The target was UPF0235 protein EF513_02405 from the Rickettsiales endosymbiont of Stachyamoeba lipophora.

Target sequence: MVRGLGLFQEYLPFQIIDNYILLLVKASPNAAKNNFGKMLEIASGKWAVKIMVTAKPKDNEANEAIIKFLSEFLKIAKSKIAIITGNTSKIKTVKINENSPEVVIRLKSLL

Starting minibinder sequence: QIAELLSQLPEEFNEERRQLFRAFLRSTDAEEREEYKSRMMRLIESQPGMSAELRALFERMLAEADEIAEELERLYAAAEAREEARRAAQ

Predicted starting complex, target first:
């Protein structure tokens, strides 16, 4: 299913919109390995998934690592993934131009 | 606001409620989802100081959980159908 979850949006770090998905991410660079961390509340009722990457925090290195990591996790091309807000911030919005059932199921596994 | 209403309840209750609902969403098994829903209902019933507004909110959330369970079943069925189609094309 590719629709939003009504009143339960406060539990999810992502929102399904017609033909794409928006994902809230808190980036954690300089990690020992690439991995997902626990979800965290970044504002009242707004949740993000933590993404740890080994890349340094400088400029585009962390952003490129996040896109690559998500591409591998979701099994979609990097060109379908873009950071649309927070390019220089730890809190980022990622646009995923894919809403297949498999991608949604993989995202749900992060809950 | 919904967030303001929920903040009136103890953080321990809110944390357990969130954990149960996320487990409900993660589950691939319909029987498991019904069990998580039942646990959410019991948690809500046991919480003292529930205002009429909060009770109505949780009743709507539980009704939405039933609709979400149907969506999840369709989601997993769609993924299986796509996998079967890929195998048949090999």
């Amino acid at each position: 299913m590719v629709r939003g979850l009504g009143l339960f949006q406060e539990y999810l770090p992502f929102q399904i919109i017609d033909n794409y998905i928006l994902l809230l991410v808190k980036a954690s660079p300089n990690a020992a390995k690439n991995n997902f961390g626990k979800m965290l509340e970044i504002a009242s009722g707004k949740w993000a998934v933590k993404i740890m990457v080994t890349a340094k925090p400088k400029d585009n290195e962390a952003n490129e690592a996040i896109i690559k990591f998500l591409s591998e996790f979701l099994k979609i091309a990097k060109s379908k993934i873009a950071i649309i807000t927070g390019n220089t911030s730890k809190i980022k919005t990622v646009k995923i131009n894919e809403n297949s059932p498999e991608v949604v199921i993989r995202l749900k596994s992060l809950l | 606001q919904i967030a303001e209403l929920l903040s009136q309840l103890p953080e321990e209750f809110n944390e357990e409620r969130r954990q149960l609902f996320r487990a409900f969403l993660r589950s691939t098994d319909a029987e498991e989802r019904e069990e998580y829903k039942s646990r959410m209902m019991r948690l809500i019933e046991s919480q003292p100081g529930m205002s009429a507004e909060l009770r109505a909110l949780f009743e709507r959330m539980l009704a939405e959980a039933d609709e979400i369970a149907e969506e999840l079943e369709r989601l997993y069925a769609a993924a299986e159908a796509r996998e079967e189609a890929r195998r048949a094309a090999q």

All structures and effects on binding described here were predicted computationally, and none was measured.

## Trial 1: E35R

Given E35R, the model expected binding essentially unaltered from the starting design, which remained the reference, the best design so far. Neither glutamate nor arginine at this position in the binder's third helix made steady contact with the target, which probably explains why reversing the charge mattered little.

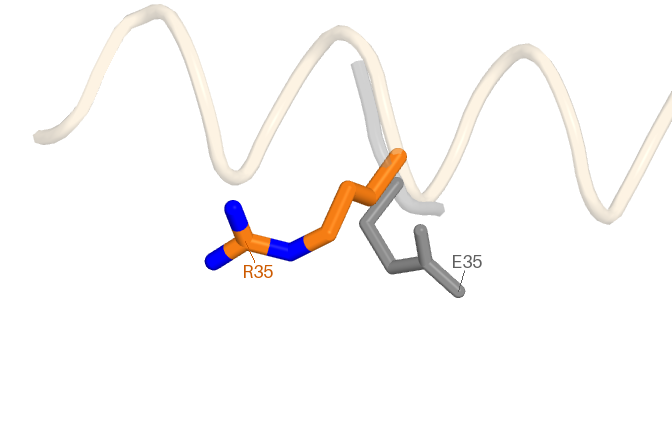
E35R, with no target residue close enough to draw; close-ups show the old side chain in gray, the new one in orange and target residues in blue. Throughout, dashed lines are the polar contacts of just the one model drawn; some don't hold up in repeat predictions, and the text doesn't count them.

## Trial 2: R17F

According to the prediction, R17F made the binder better at holding the target, and the mutant became the reference. In the second helix, arginine had formed a hydrogen bond with target Y11, whereas phenylalanine lay against both Y11 and F8. This aromatic pair apparently suited a hydrophobic ring well enough to outweigh the lost bond and a lost contact between binder E64 and target F8.

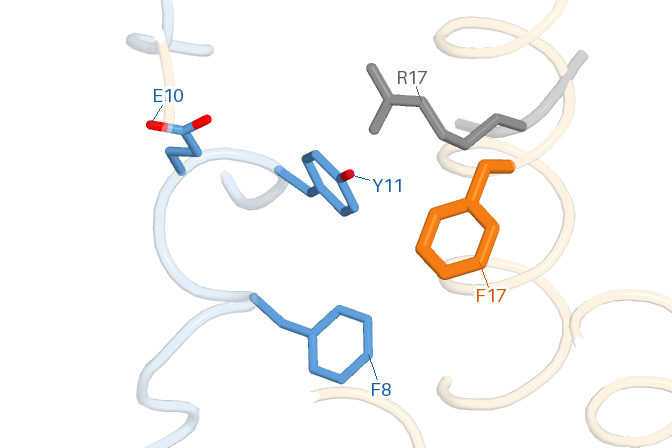
R17F with target F8, E10 and Y11.

## Trial 3: A69N

Following A69N, predicted binding was reduced, and the mutation was discarded. Alanine, in the fourth helix, had no steady partner on the target, while asparagine hydrogen-bonded to target K108. However, binder F17 lost contact with target F8, and binder E64 lost its bond to the backbone of target L7. The new bond may not have compensated for these losses.

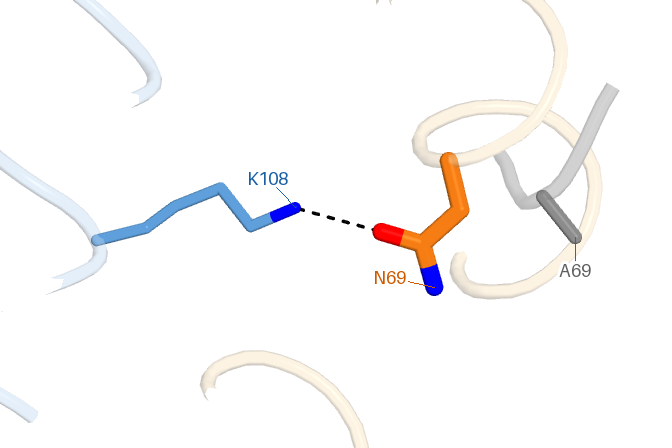
A69N with target K108, the old binder superimposed on the new pose.

## Trial 4: L57N

Carrying L57N, the modelled complex appeared far less stable than the reference. Leucine in the fourth helix had rested against target L7, but with asparagine the binder could not be placed reliably. A polar amide was probably a poor substitute in this contact between two hydrophobic side chains.

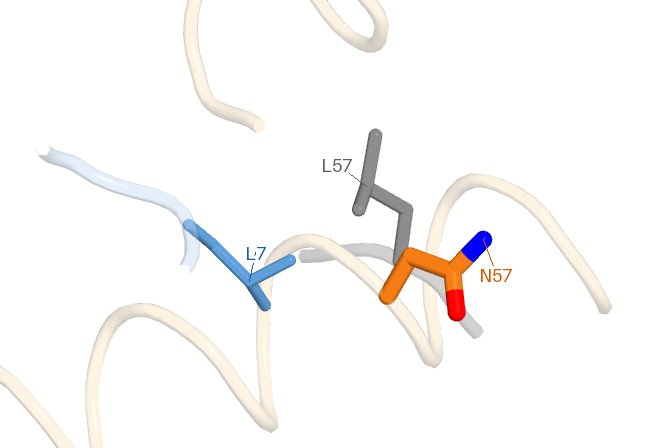
L57N with target L7, the variant superimposed on the earlier design's pose.

## Trial 5: L75V

The model suggested that L75V left affinity far lower than before. This fourth-helix leucine had touched target M1, P101, V104 and I105, and the valine mutant had no dependable binding arrangement. Although also hydrophobic, valine is shorter and less favorable in helices, so it may have failed to fill this nonpolar patch.

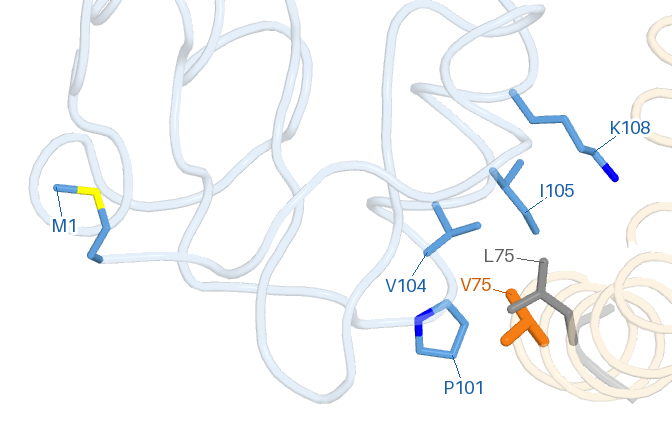
L75V with target M1, P101, V104, I105 and K108.

## Trial 6: F21N

Against the target, the F21N form was predicted to perform worse than the reference. Phenylalanine in the second helix had lain against target F8 and Y11. Asparagine kept both contacts and added a hydrogen bond to the F8 backbone, but binder R22 lost its bond to the backbone of target Y11. The aromatic pair seemed to prefer a nonpolar neighbor, even over one offering an extra bond.

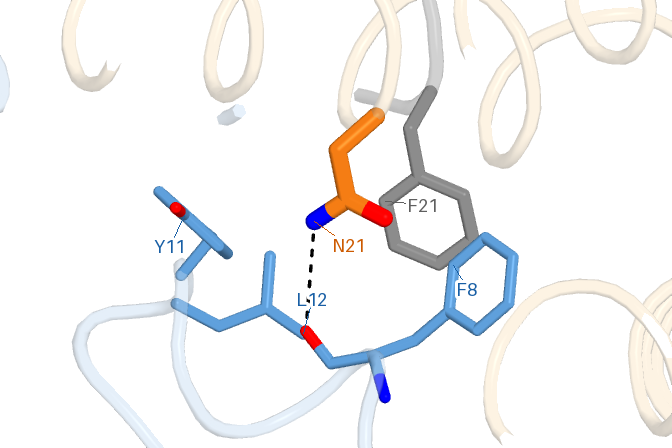
F21N with target F8, Y11 and L12.

## Trial 7: M61L

Given M61L, the model expected greatly diminished binding. Methionine in the fourth helix had contacted target L7, F8 and Y11, whereas leucine left the binder's placement uncertain. Hydrophobicity alone was evidently insufficient, and the site may require methionine's flexible, unbranched shape.

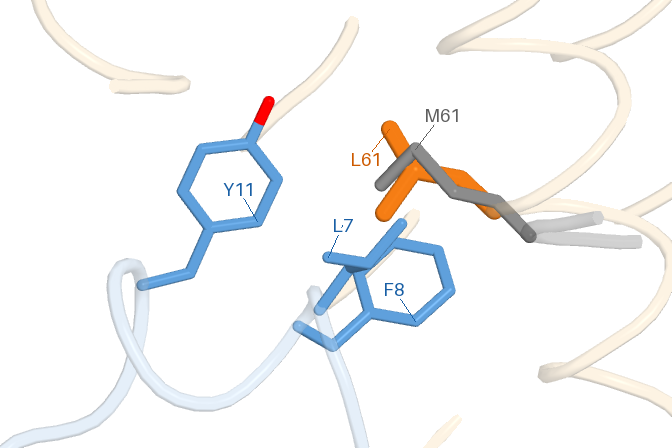
M61L with target L7, F8 and Y11.

## Trial 8: E71L

According to the prediction, E71L made the binder about as good at holding the target as before, and it was not retained. Glutamate in the fourth helix had touched target M1 and V2, while leucine found no steady partner. These contacts at the target's N-terminus were either dispensable or offset by new ones, from binder E64 to target F8 and binder Y76 to target K108.

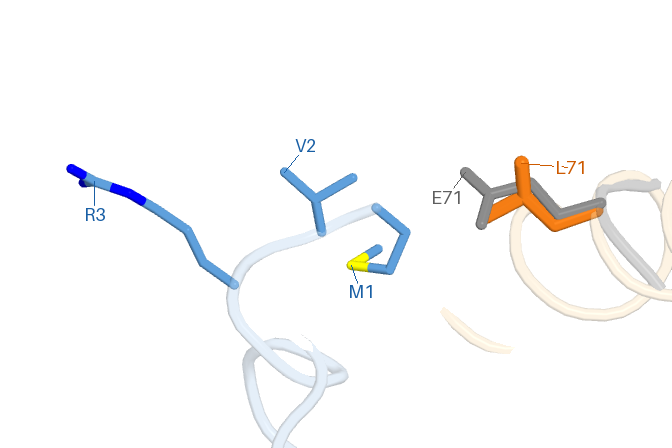
E71L with target M1, V2 and R3.

## Trial 9: R22Q

Following R22Q, predicted binding was sharply reduced, and no reliable complex emerged. Arginine in the second helix had hydrogen-bonded to the backbone of target Y11 while lying against target M39 and W47. Its long aliphatic stem and hydrogen-donating tip can serve both roles at once, which the shorter glutamine probably could not.

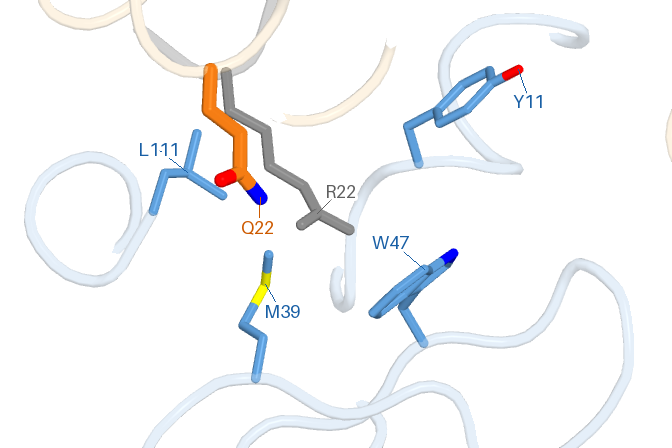
R22Q with target Y11, M39, W47 and L111.

## Trial 10: R26D

Carrying R26D, the modelled complex appeared much less stable than the reference, and its geometry was uncertain. Arginine in the second helix had rested against the target's C-terminal residue, L111, and hydrogen-bonded to its backbone. Aspartate lacks both the reach and the donor groups of arginine, and so presumably could not reproduce this attachment.

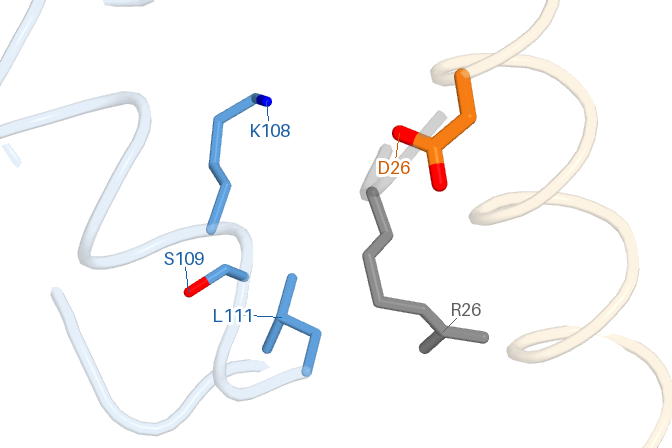
R26D with target K108, S109 and L111, the variant superimposed on the earlier design's pose.

## Trial 11: F21L

The model suggested that F21L left affinity higher than before, and R17F/F21L became the reference. Leucine kept phenylalanine's contacts with target F8 and Y11. Binder F24 and L25 now also reached target F8, although binder F17 no longer did, and binder I2 and L57 lost contact with target L7. A smaller side chain that, unlike asparagine, remained nonpolar may have let the second helix settle more favorably around target F8.

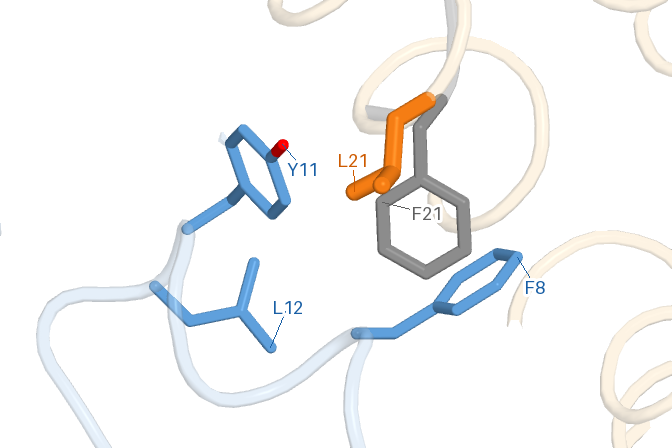
F21L with target F8, Y11 and L12.

## Trial 12: Q19A

Against the target, the Q19A form was predicted to perform on a par with the reference, and it was not adopted. Although position 19 lay in the second helix among interface residues, neither glutamine nor alanine steadily touched the target, so shortening the side chain probably removed nothing of value.

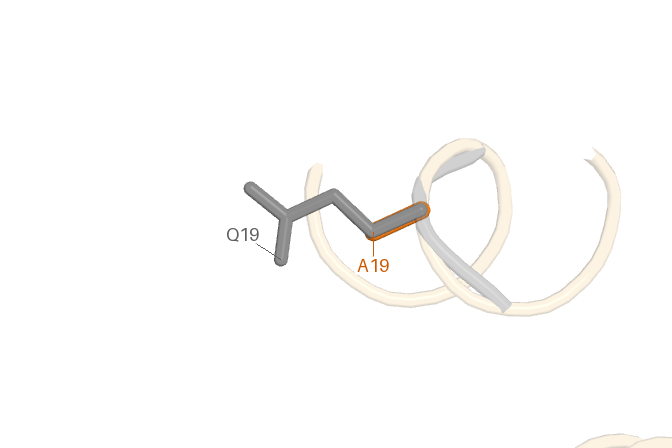
Q19A, with no target residue close enough to draw.

## Trial 13: E80Y

Given E80Y, the model expected severely diminished binding and could not position the binder with confidence. The original glutamate, late in the fourth helix, had made no steady contact with the target. The contacts therefore did not explain this result.

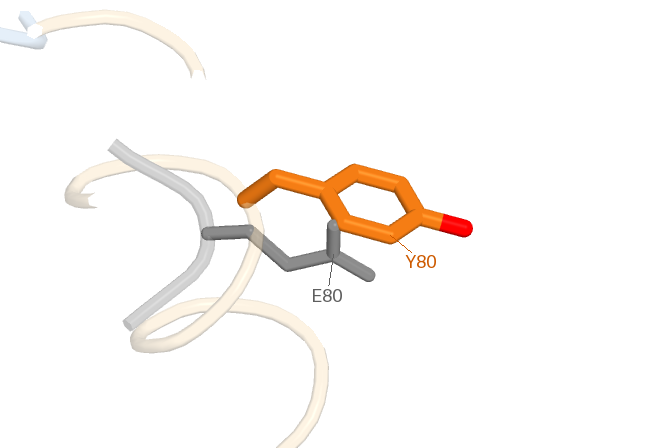
E80Y, with no target residue close enough to draw.

## Trial 14: R26L

According to the prediction, R26L made the binder far worse at holding the target. Arginine's bond to the backbone of target L111 disappeared, and leucine only grazed target K108 and L111. Binder R22 also lost its hold on target M39 and the Y11 backbone, while binder E11 came near the like-charged target E41. A nonpolar side chain was apparently no replacement for a long hydrogen-bond donor.

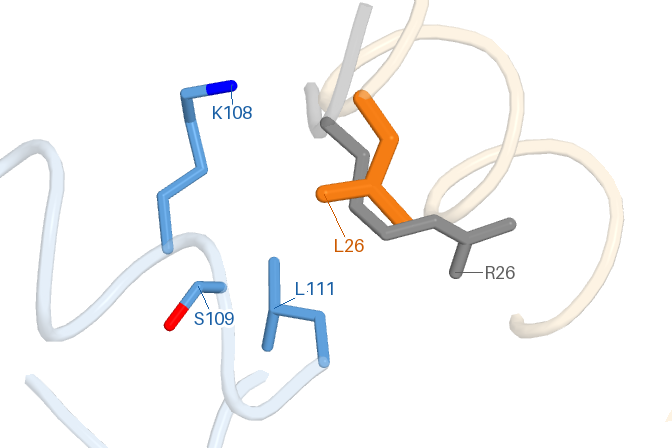
R26L with target K108, S109 and L111.

## Trial 15: R26S

Following R26S, predicted binding was strongly reduced. Serine gave up arginine's attachment to target L111 and merely brushed target K108, and binder R22 again lost target M39 and the Y11 backbone. Serine can donate a hydrogen bond but was probably too short. Together, the acidic, nonpolar and small polar replacements suggested that position 26 needed both length and a donor tip.

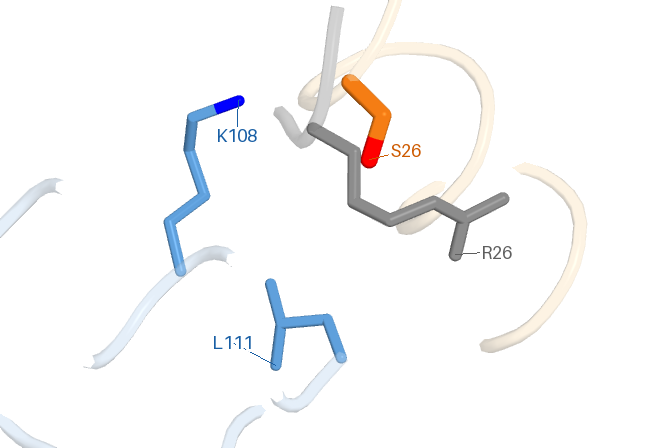
R26S with target K108 and L111.

## Trial 16: M61Q

Carrying M61Q, the modelled complex appeared far less stable than the reference. Methionine had contacted target L7 and Y11, whereas glutamine touched target G6, L7 and F8 and hydrogen-bonded to the L7 backbone. The binder shifted, separating its F24 from target F8 and breaking its R22 bond to the backbone of target Y11. Taken with M61L, this implied that the site favored a side chain both unbranched and nonpolar.

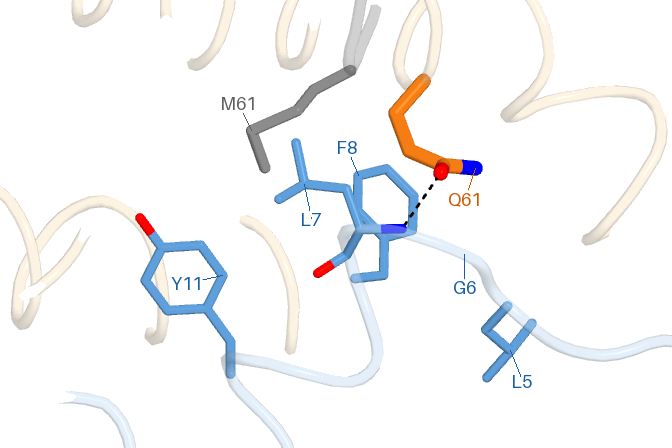
M61Q with target L5, G6, L7, F8 and Y11.

## Trial 17: F24A

The model suggested that F24A left affinity much lower than before, with no trustworthy placement of the binder. Phenylalanine in the second helix had lain against target F8, which a lone methyl group would be unlikely to reach. Removing the ring may also have loosened the binder's own hydrophobic packing.

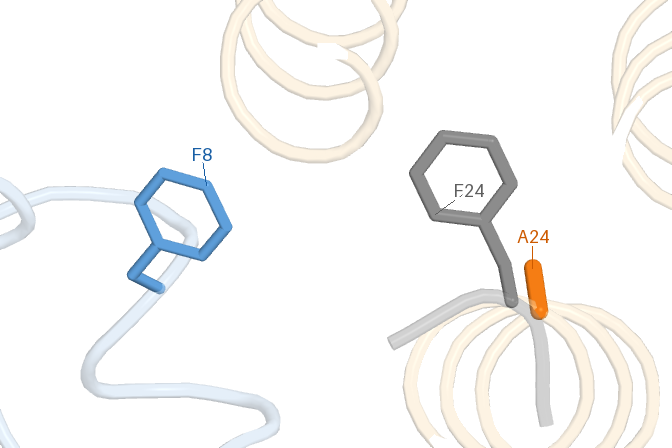
F24A with target F8.

## Trial 18: R22M

Against the target, the R22M form was predicted to perform worse than the reference. Methionine kept arginine's contacts with target M39 and L111 and added nonpolar ones with Y11 and L12, but lost W47 and the hydrogen bond to the Y11 backbone. The penalty was milder than for glutamine, albeit against a different reference, suggesting that a long nonpolar chain fulfilled part of arginine's role.

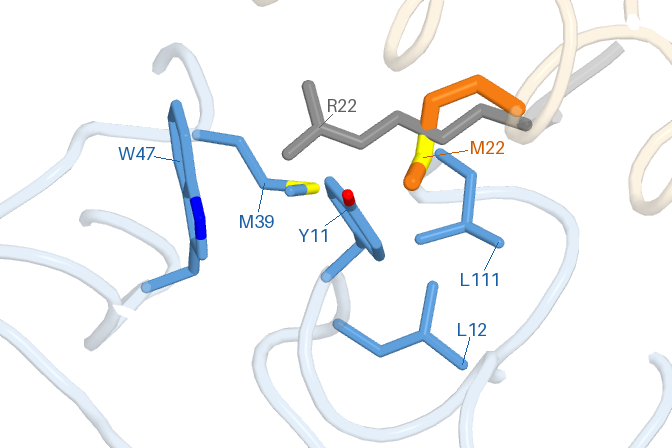
R22M with target Y11, L12, M39, W47 and L111.

## Trial 19: A65V

Given A65V, the model expected markedly diminished binding. Alanine in the fourth helix had only just reached target F8. Valine made fuller contact, but binder F24 and L25 both lost theirs with the same ring. The added bulk probably crowded a site that the second helix had filled more effectively.

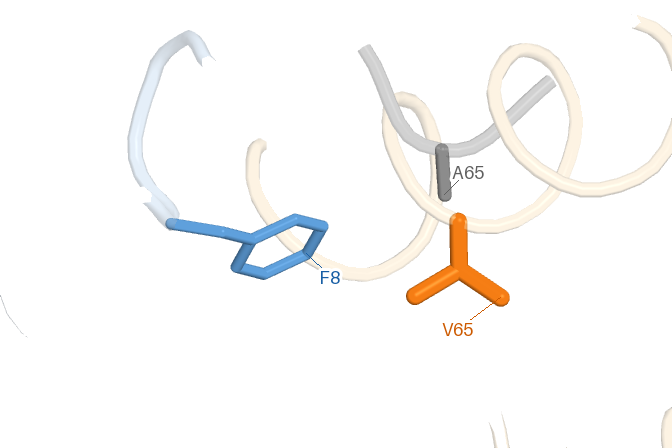
A65V with target F8.

## The final design and the target's preferences

The best design was R17F/F21L, which had a confidently modelled interface and was predicted to bind far better than the starting design.

Final sequence: QIAELLSQLPEEFNEEFRQLLRAFLRSTDAEEREEYKSRMMRLIESQPGMSAELRALFERMLAEADEIAEELERLYAAAEAREEARRAAQ

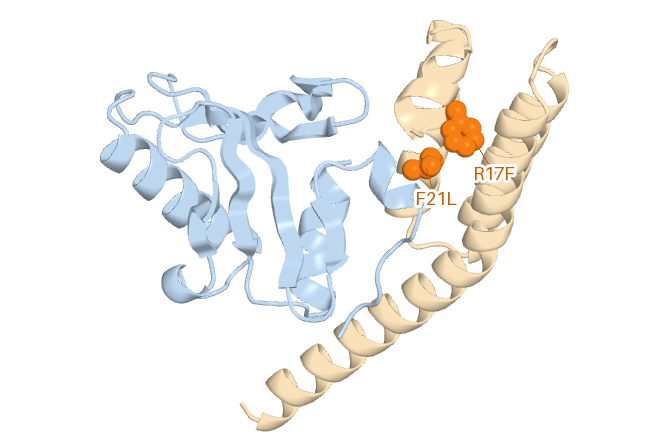
The final complex, with the target in pale blue, the binder in pale orange and the side chains that differ from the start as orange spheres.

The predictions favored a closely fitted nonpolar surface around target L7, F8 and Y11. On the binder, this meant phenylalanine at 17 and 24, leucine at 21, methionine at 61 and a small alanine at 65, with leucine preferred to asparagine at 57. Binder L75 covered a second hydrophobic patch, which included target P101, V104 and I105. Arginines were favored at binder positions 22 and 26, where they combined side-chain packing with hydrogen bonds to the backbones of target Y11 and L111, respectively.

Binder positions 19, 35 and 71 tolerated the mutations tried. The predictions argued against replacing either arginine, shortening L75 or F24, branching at 61, enlarging A65 and, for reasons that remained unclear, placing tyrosine at 80. They also disfavored polar amides at binder positions 21, 61 and 69, where each new hydrogen bond came with the loss of established contacts elsewhere.